Helix-turn-helix domain-containing protein: study problems in nanobody design

The target is a helix-turn-helix domain-containing protein from Alphaproteobacteria.

Target sequence: MTDDAEIRAQTAREVCPFLSAKQTAFHLGISPNTLRGMRLAGKGPKARRHGHNWRYHIDDIETWSLARSGGEDDA
Starting nanobody, with both chains numbered sequentially from the first residue shown: EVQLVESGGGLVQAGESLRLSCAASGSTSSILVMGWYRQPPGKQREGVAAIFRSGRTIYAESVKGRFAISKANAKNTVYLQMNSLRPEDTAVYYCKVSTIEGPYWGQGTQVTVSS

Co-folded model of the target and the binder:
Amino acid sequence: MTDDAEIRAQTAREVCPFLSAKQTAFHLGISPNTLRGMRLAGKGPKARRHGHNWRYHIDDIETWSLARSGGEDDA
Amino acid sequence: EVQLVESGGGLVQAGESLRLSCAASGSTSSILVMGWYRQPPGKQREGVAAIFRSGRTIYAESVKGRFAISKANAKNTVYLQMNSLRPEDTAVYYCKVSTIEGPYWGQGTQVTVSS
Repeated sequence: MTDDAEIRAQTAREVCPFLSAKQTAFHLGISPNTLRGMRLAGKGPKARRHGHNWRYHIDDIETWSLARSGGEDDA
Repeated sequence: EVQLVESGGGLVQAGESLRLSCAASGSTSSILVMGWYRQPPGKQREGVAAIFRSGRTIYAESVKGRFAISKANAKNTVYLQMNSLRPEDTAVYYCKVSTIEGPYWGQGTQVTVSS
């Protein structure tokens, strides 16, 4: 079994904790258009501008997801 | 790629405590966040608690002060200590882990709190 320090080191080497808008939408179970709409309305997970693209830190995605009681389901 | 096994659910009376466990296996080095969601009868799934790689925790307002999330990194296991349980805490509780590739969900464990 790996210890906590090993896990953190492996994560830093192997994955970027920032997700694209498309990846974020997938994580939240919503469409990319819905995510964009939330961002434009000042809602949704904290978004960060990175060049010409928007990026989302996994912690901010999960913080937003958890804070929503009952989830928002746009059929 | 990640498999989750939940345990610890059951039937308890209001005011009692339960501890849920969720053991992760498979590609566990990719796990960035671990947490718990619940689905009350006839309602949509809602967030309960999460623990980040840093050890930081967050909770839904409805459970703050009553529930505590923790993890044992060496065992890739997340725990949810549920104290002062109320009938409205009745739900199927789901373990969730988040990786860059997507979320993984457990199959759920029933918690029923009778008055």

No laboratory binding measurements stand behind these pages; every structure and every effect described is a computed prediction.

1. Problem: The starting design serves as the first reference. Its Phe52, in CDR2, rests against the target's Asp59. Its Ile100, in CDR3, touches the target's Val15 and Pro17, and its backbone hydrogen-bonds to His27. What does the double mutant F52Y/I100L do? Solution: Predicted affinity decreases sharply, and the reference stays as it is. The model finds no dependable placement for this mutant, so there are no new contacts to interpret. Because the two substitutions come together, neither can be blamed on its own.

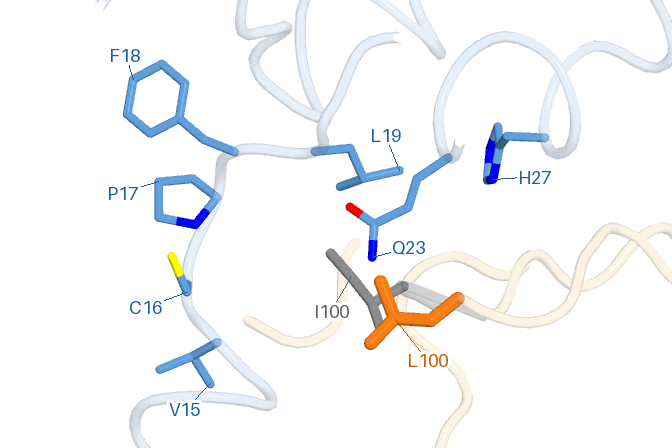
Close-up of I100L, with the old side chain in gray, the new one in orange and target residues in blue, including Val15, Pro17 and His27. Each close-up shows one of several predicted models, with close polar atoms joined by dashes; the text counts only contacts that most of the models share.

2. Problem: Ile58 of the binder, in CDR2, contacts the target's Thr63 and Leu66. How does the substitution I58W change the prediction? Solution: It is computed to be favorable, and this mutant becomes the reference. Trp58 now lies against the target's Leu66 and Ala67, while the binder's Ala50 also reaches Leu66. A likely reason is that the large aromatic side chain covers more of this nonpolar patch than isoleucine can.

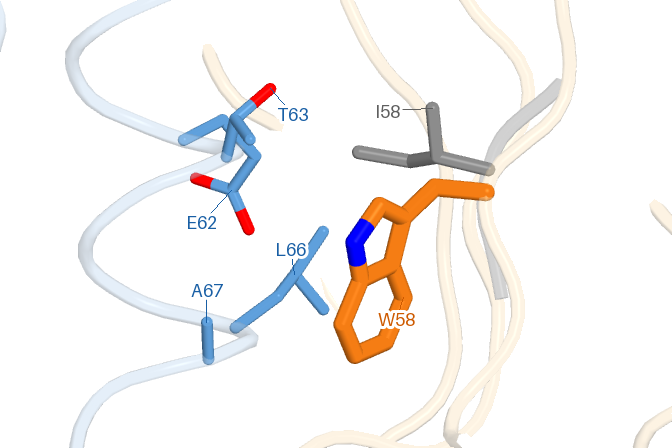
Close-up of I58W, with the target's Glu62, Thr63, Leu66 and Ala67.

3. Problem: Pro103, near the end of CDR3, sits against the target's His27. What follows from P103R? Solution: The substitution is expected to reduce affinity, so the reference is kept. The Arg103 side chain does hydrogen-bond to the backbone of the target's His27 and Leu28, and it touches both residues. However, the backbone hydrogen bonds from the binder's Ile100 and Gly102 to His27 disappear. The new arginine contacts probably do not repay that loss.

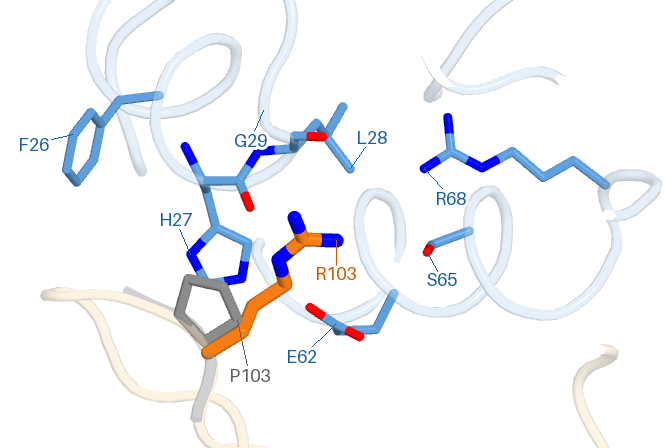
Close-up of P103R, with target residues including His27, Leu28 and Glu62.

4. Problem: In the reference, Phe52 still leans on the target's Asp59. What does F52L do? Solution: Predicted affinity decreases, and the mutant is set aside. Leu52 keeps the contact with Asp59, and nearby the Arg53 side chain gains a hydrogen bond to the backbone of the target's Val15. Against this, the backbone hydrogen bond from the binder's Ile100 to His27 is lost. Leucine is also smaller than phenylalanine and not aromatic, which may make it a poorer filler here.

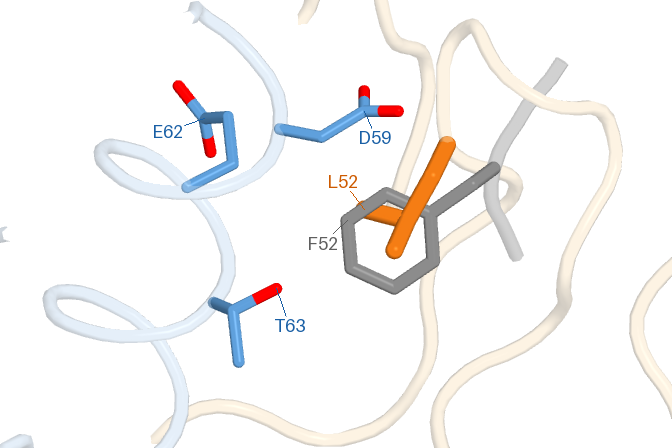
Close-up of F52L, with the target's Asp59, Glu62 and Thr63.

5. Problem: Ile100 in CDR3 now touches the target's Pro17, and its backbone hydrogen-bonds to His27. What is the effect of I100P? Solution: The predicted effect is neutral, and the reference does not change. Pro100 rests against the target's Val15 instead, and the binder's Leu32 reaches Val15 as well, but the backbone hydrogen bond to His27 is gone. The added nonpolar contact and the lost hydrogen bond may roughly cancel.

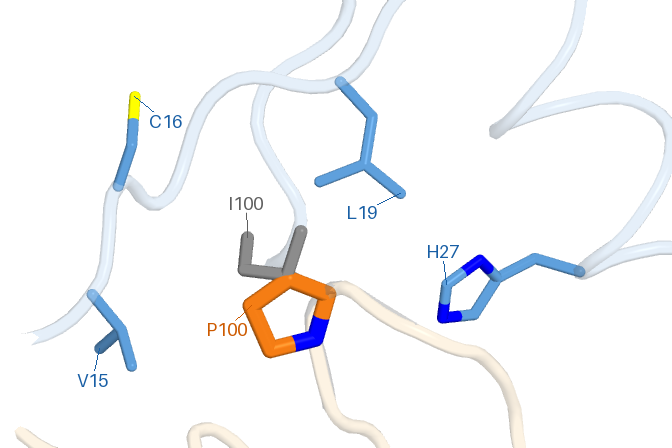
Close-up of I100P, the old binder laid onto the new pose, with the target's Val15, Cys16, Leu19 and His27.

6. Problem: The same Ile100, with its contact to the target's Pro17 and its backbone hydrogen bond to His27, is replaced in I100R. What is predicted? Solution: This substitution is expected to enhance affinity, and the mutant becomes the reference. The Arg100 side chain hydrogen-bonds to the backbone of the target's Cys16 and Phe18 and lies along Glu14 and Cys16, while the backbone bond to His27 remains. A long, positively charged side chain plausibly suits a site that offers polar backbone and an acidic residue.

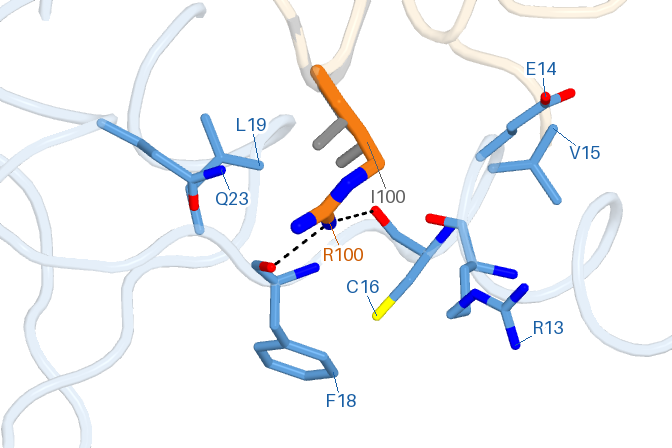
Close-up of I100R, with target residues including Glu14, Cys16 and Phe18.

7. Problem: Phe52 in CDR2 contacts the target's Asp59, and Thr99 in CDR3 hydrogen-bonds to His27 through its backbone. What happens in the double mutant F52Y/T99L? Solution: Predicted affinity increases, and both substitutions are carried into the new reference. Tyr52 keeps the contact with Asp59 and adds a hydrogen bond to the target's Thr63. Leu99 retains the backbone bond to His27. The polar hydroxyl of tyrosine may contribute, but the pair was changed together, so the gain cannot be divided between them.

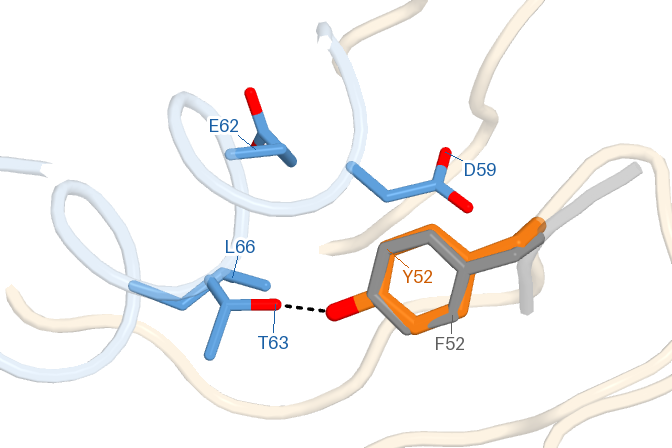
Close-up of F52Y, with the target's Asp59, Glu62, Thr63 and Leu66.

8. Problem: Ser98 in CDR3 hydrogen-bonds to the target's Glu62. Does S98R alter the result? Solution: Predicted affinity is essentially unchanged, and the reference stays. This is despite many new contacts: Arg98 forms a salt bridge with the target's Glu62, hydrogen-bonds to His27 and Ser65, and touches Ile58. Glu62 is already paired with the binder's Lys96, so a second positive charge may add little.

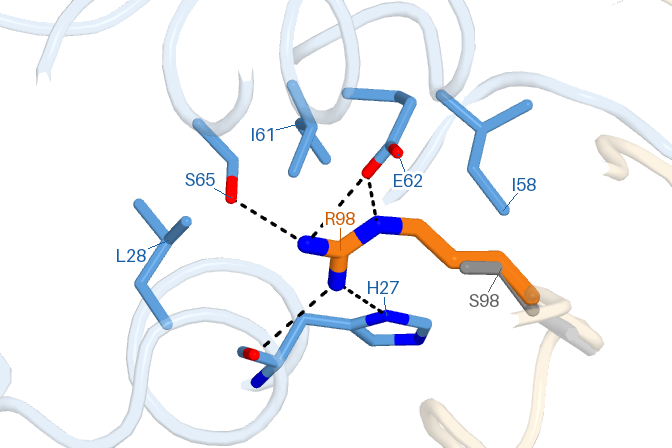
Close-up of S98R, with target residues including His27, Ile58, Glu62 and Ser65.

9. Problem: Trp58 covers the target's Leu66 and Ala67. The Arg100 side chain hydrogen-bonds to the backbone of Arg13, Cys16 and Phe18. What does the double mutant W58A/R100V do? Solution: It is computed to be strongly unfavorable, and the reference holds. Ala58 makes only marginal contact with the target's Leu66, and Val100 keeps nothing but its backbone bond to His27. Both new side chains are much smaller, which probably leaves surface uncovered, though the two effects are not separated here.

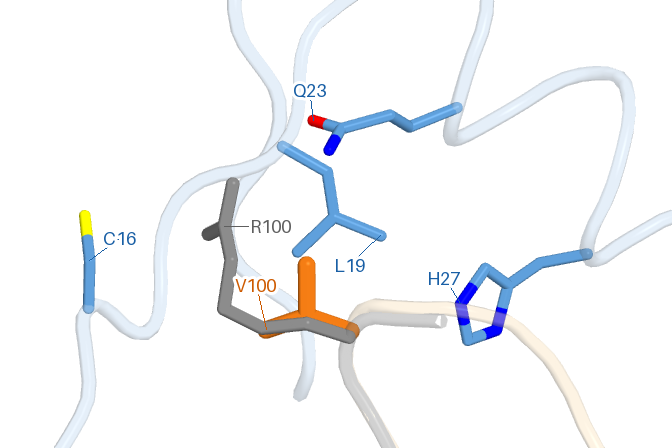
Close-up of R100V, the old binder laid onto the new pose, with the target's Cys16, Leu19, Gln23 and His27.

10. Problem: Trp58 again covers the target's Leu66 and Ala67, while Lys96 in CDR3 forms a salt bridge with Glu62. What is expected of W58V/K96N? Solution: Predicted affinity drops by a large margin, and the mutant is not kept. The model gives no trustworthy placement, so new contacts cannot be described. The pair gives up both a large aromatic surface and a positive charge facing Glu62; either loss could matter, and this mutant cannot say which.

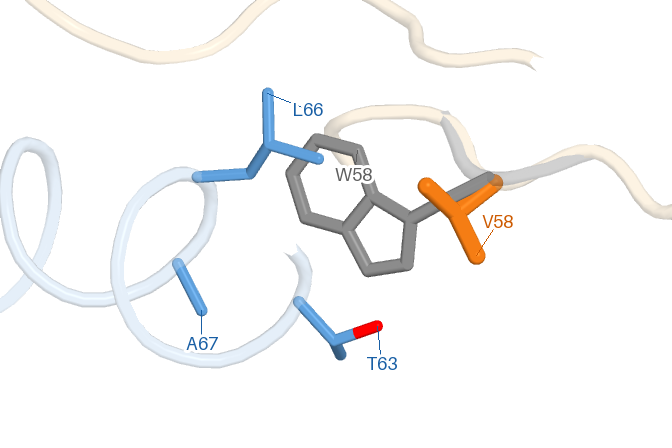
Close-up of W58V, the variant laid onto the earlier design's pose, with the target's Thr63, Leu66 and Ala67.

11. Problem: Glu101 in CDR3 comes only loosely near the target's Phe26 and His27. What does E101D change? Solution: Next to nothing: the predicted effect is neutral, and the reference remains. Asp101 has the same loose relation to Phe26 and His27. The substitution preserves the negative charge at a position with little contact, which fits the flat result.

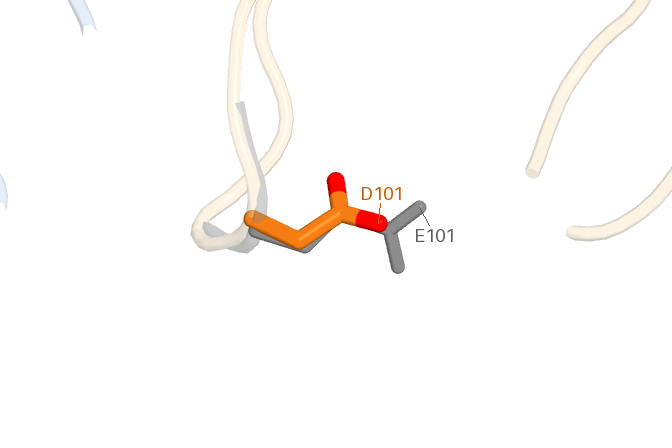
Close-up of E101D, where no target residue is close enough to be drawn.

12. Problem: Trp58 lies on the target's Leu66 and Ala67, and Gly102 in CDR3 hydrogen-bonds to His27 through its backbone. How does W58D/G102N fare? Solution: The predicted effect is negative, and the reference is retained. Asp58 hydrogen-bonds to the target's Thr63 but leaves Leu66 and Ala67; Asn102 touches Phe26 but loses the bond to His27. A charged side chain is a plausible mismatch for the nonpolar patch, although the share of each substitution is unknown.

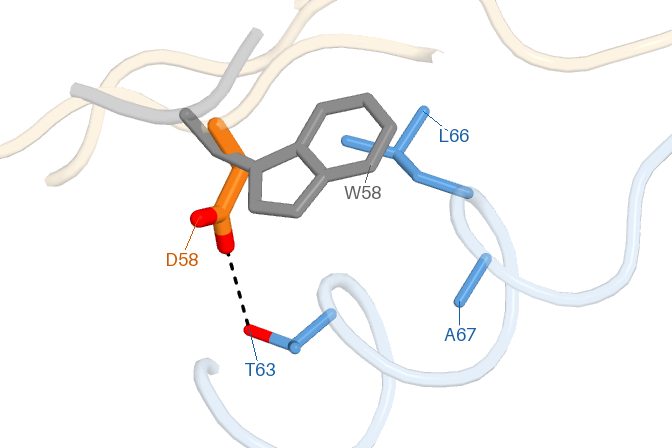
Close-up of W58D, with the target's Thr63, Leu66 and Ala67.

13. Problem: Tyr52 contacts the target's Asp59 and hydrogen-bonds to Thr63. What does Y52K do on its own? Solution: The substitution is expected to reduce affinity greatly, and it is dropped. Lys52 still touches the target's Asp59, but the hydrogen bond to Thr63 is absent. Opposite charge near Asp59 evidently does not compensate in the model, perhaps because the aromatic ring and its hydroxyl are both gone.

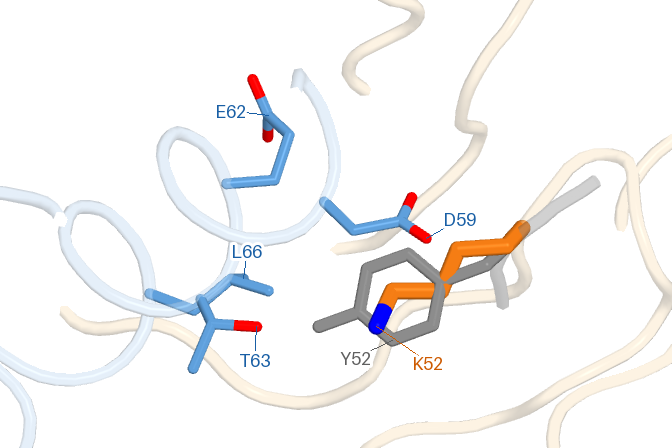
Close-up of Y52K, with the target's Asp59, Glu62, Thr63 and Leu66.

14. Problem: Arg53 in CDR2 touches the target's Val15. What is the outcome of R53Y? Solution: Predicted affinity stays about level, so the reference is unchanged. Tyr53 gives up Val15 but meets the target's Pro17, His57 and Ile58, and its backbone hydrogen-bonds to Asp59. The contacts look richer without any predicted benefit, and they do not explain why.

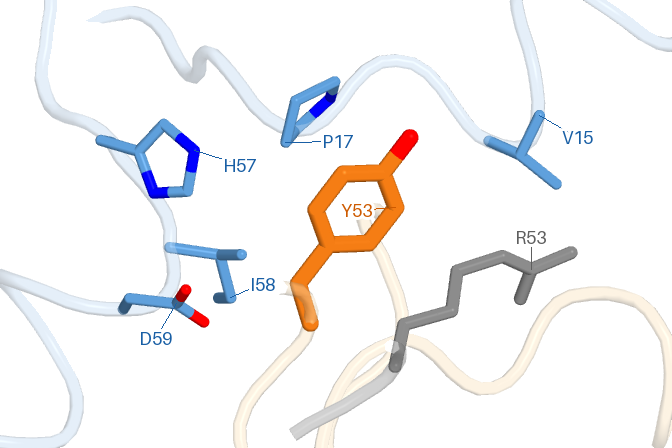
Close-up of R53Y, with the target's Val15, Pro17, His57, Ile58 and Asp59.

15. Problem: Arg100 hydrogen-bonds through its side chain to the backbone of the target's Arg13, Cys16 and Phe18, and lies along Glu14 and Cys16. What does R100V do alone? Solution: It is computed to be unfavorable, and the reference stays. Val100 touches the target's Leu19 and keeps the backbone bond to His27, but every side-chain hydrogen bond is lost. Valine is short and nonpolar, so it cannot replace them.

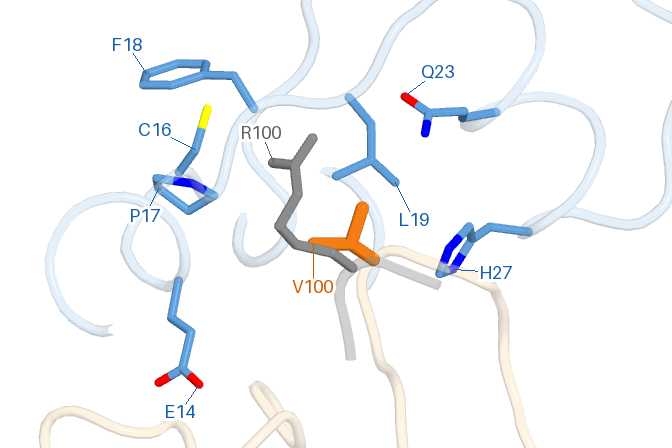
Close-up of R100V, with target residues including Glu14, Cys16, Phe18 and Leu19.

16. Problem: Arg53 touches the target's Val15, and Ser98 hydrogen-bonds to Glu62. What becomes of the double mutant R53G/S98K? Solution: Predicted affinity falls steeply, and the reference is kept. No reliable placement emerges, so the contacts offer no explanation. Single substitutions to Tyr53 and Arg98 were each neutral, yet that does not reveal whether Gly53, Lys98 or their combination is responsible.

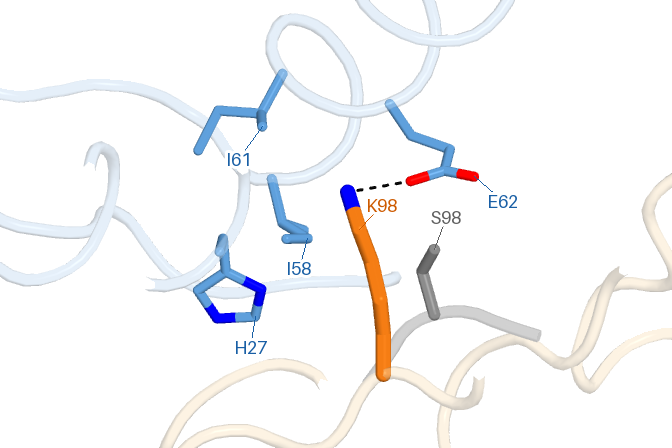
Close-up of S98K, with the target's His27, Ile58, Ile61 and Glu62.

17. Problem: Tyr52 contacts the target's Asp59 and hydrogen-bonds to Thr63, while the backbone of Gly102 hydrogen-bonds to His27. What does Y52N/G102V do? Solution: The predicted effect is strongly negative, and the mutant is rejected. Again the model offers no placement worth reading. Asparagine is smaller than tyrosine and lacks its ring, which may hurt, but the contribution of Val102 cannot be separated.

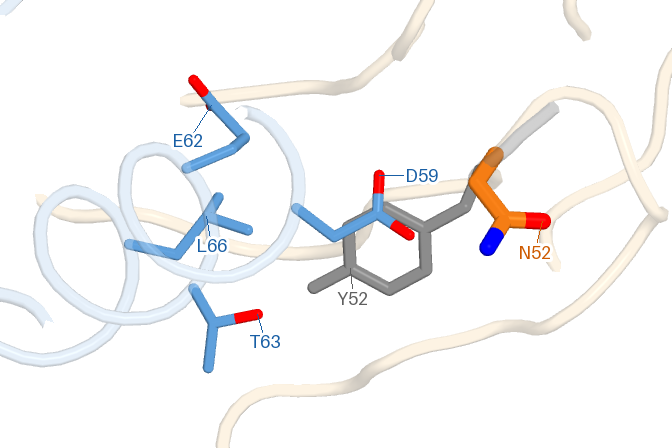
Close-up of Y52N, the variant laid onto the earlier design's pose, with the target's Asp59, Glu62, Thr63 and Leu66.

18. Problem: Tyr52, with its contact to the target's Asp59 and its hydrogen bond to Thr63, is replaced by another aromatic residue in Y52W. What is predicted? Solution: A large decrease in affinity, leaving the reference in place. Trp52 hydrogen-bonds to the target's Asp59 and touches Glu62 too, but the bond to Thr63 is lost. Tryptophan's greater bulk may suit this spot poorly; the contacts alone do not account for so large a drop.

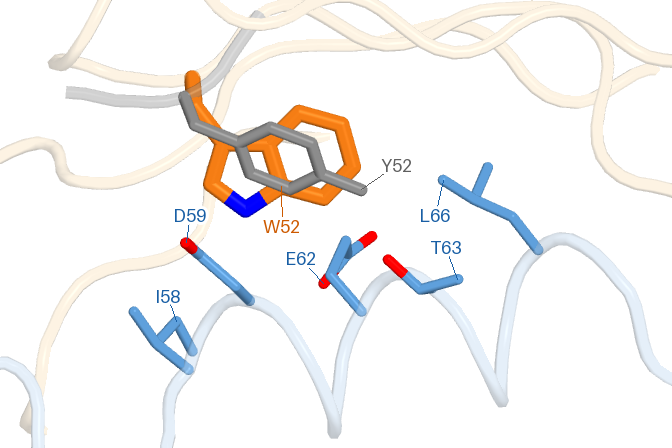
Close-up of Y52W, with the target's Ile58, Asp59, Glu62, Thr63 and Leu66.

The best design overall is the mutant from problem 7, which carries I58W, I100R, F52Y and T99L. Its predicted affinity is far higher than that of the starting design.

Final design: EVQLVESGGGLVQAGESLRLSCAASGSTSSILVMGWYRQPPGKQREGVAAIYRSGRTWYAESVKGRFAISKANAKNTVYLQMNSLRPEDTAVYYCKVSLREGPYWGQGTQVTVSS

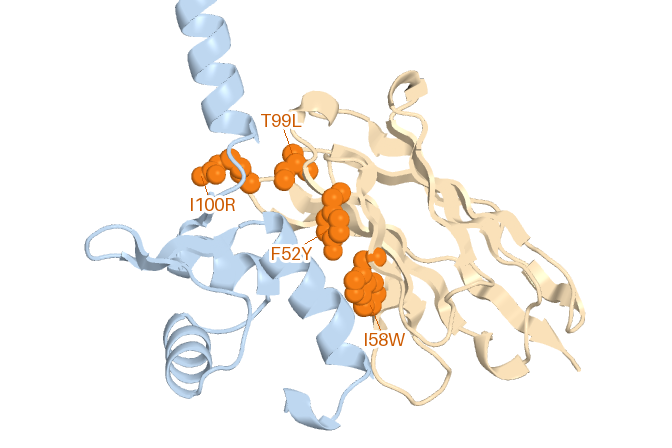
The whole final complex, with the target in pale blue, the binder in pale orange and the side chains that differ from the start as orange spheres.

What this target wants from a binder

The predictions favor a large aromatic side chain at binder position 58, where tryptophan covers the target's Leu66 and Ala67. Alanine, valine and aspartate there all accompany losses, though always alongside a second substitution.

At position 100 they favor a long, positively charged side chain that can hydrogen-bond to the target's backbone around Cys16 and Phe18. Arginine improves on isoleucine, and valine in its place is worse.

Position 52 favors tyrosine, which meets Asp59 and Thr63. Leucine falls short of phenylalanine, and lysine and tryptophan fall far short of tyrosine. The gain on introducing tyrosine came together with T99L, so its own share is uncertain.

CDR3 also carries backbone hydrogen bonds to His27, from positions 99, 100 and 102. Proline at 103 is best left alone, since arginine there disturbs the loop's bonds. Keeping Gly102, and Lys96 opposite Glu62, is prudent but less firmly supported, because both were changed only in pairs.

Positions 53, 98 and 101 tolerate the single substitutions tried. They also carry a caution: extra contacts, even a salt bridge, do not guarantee a better prediction.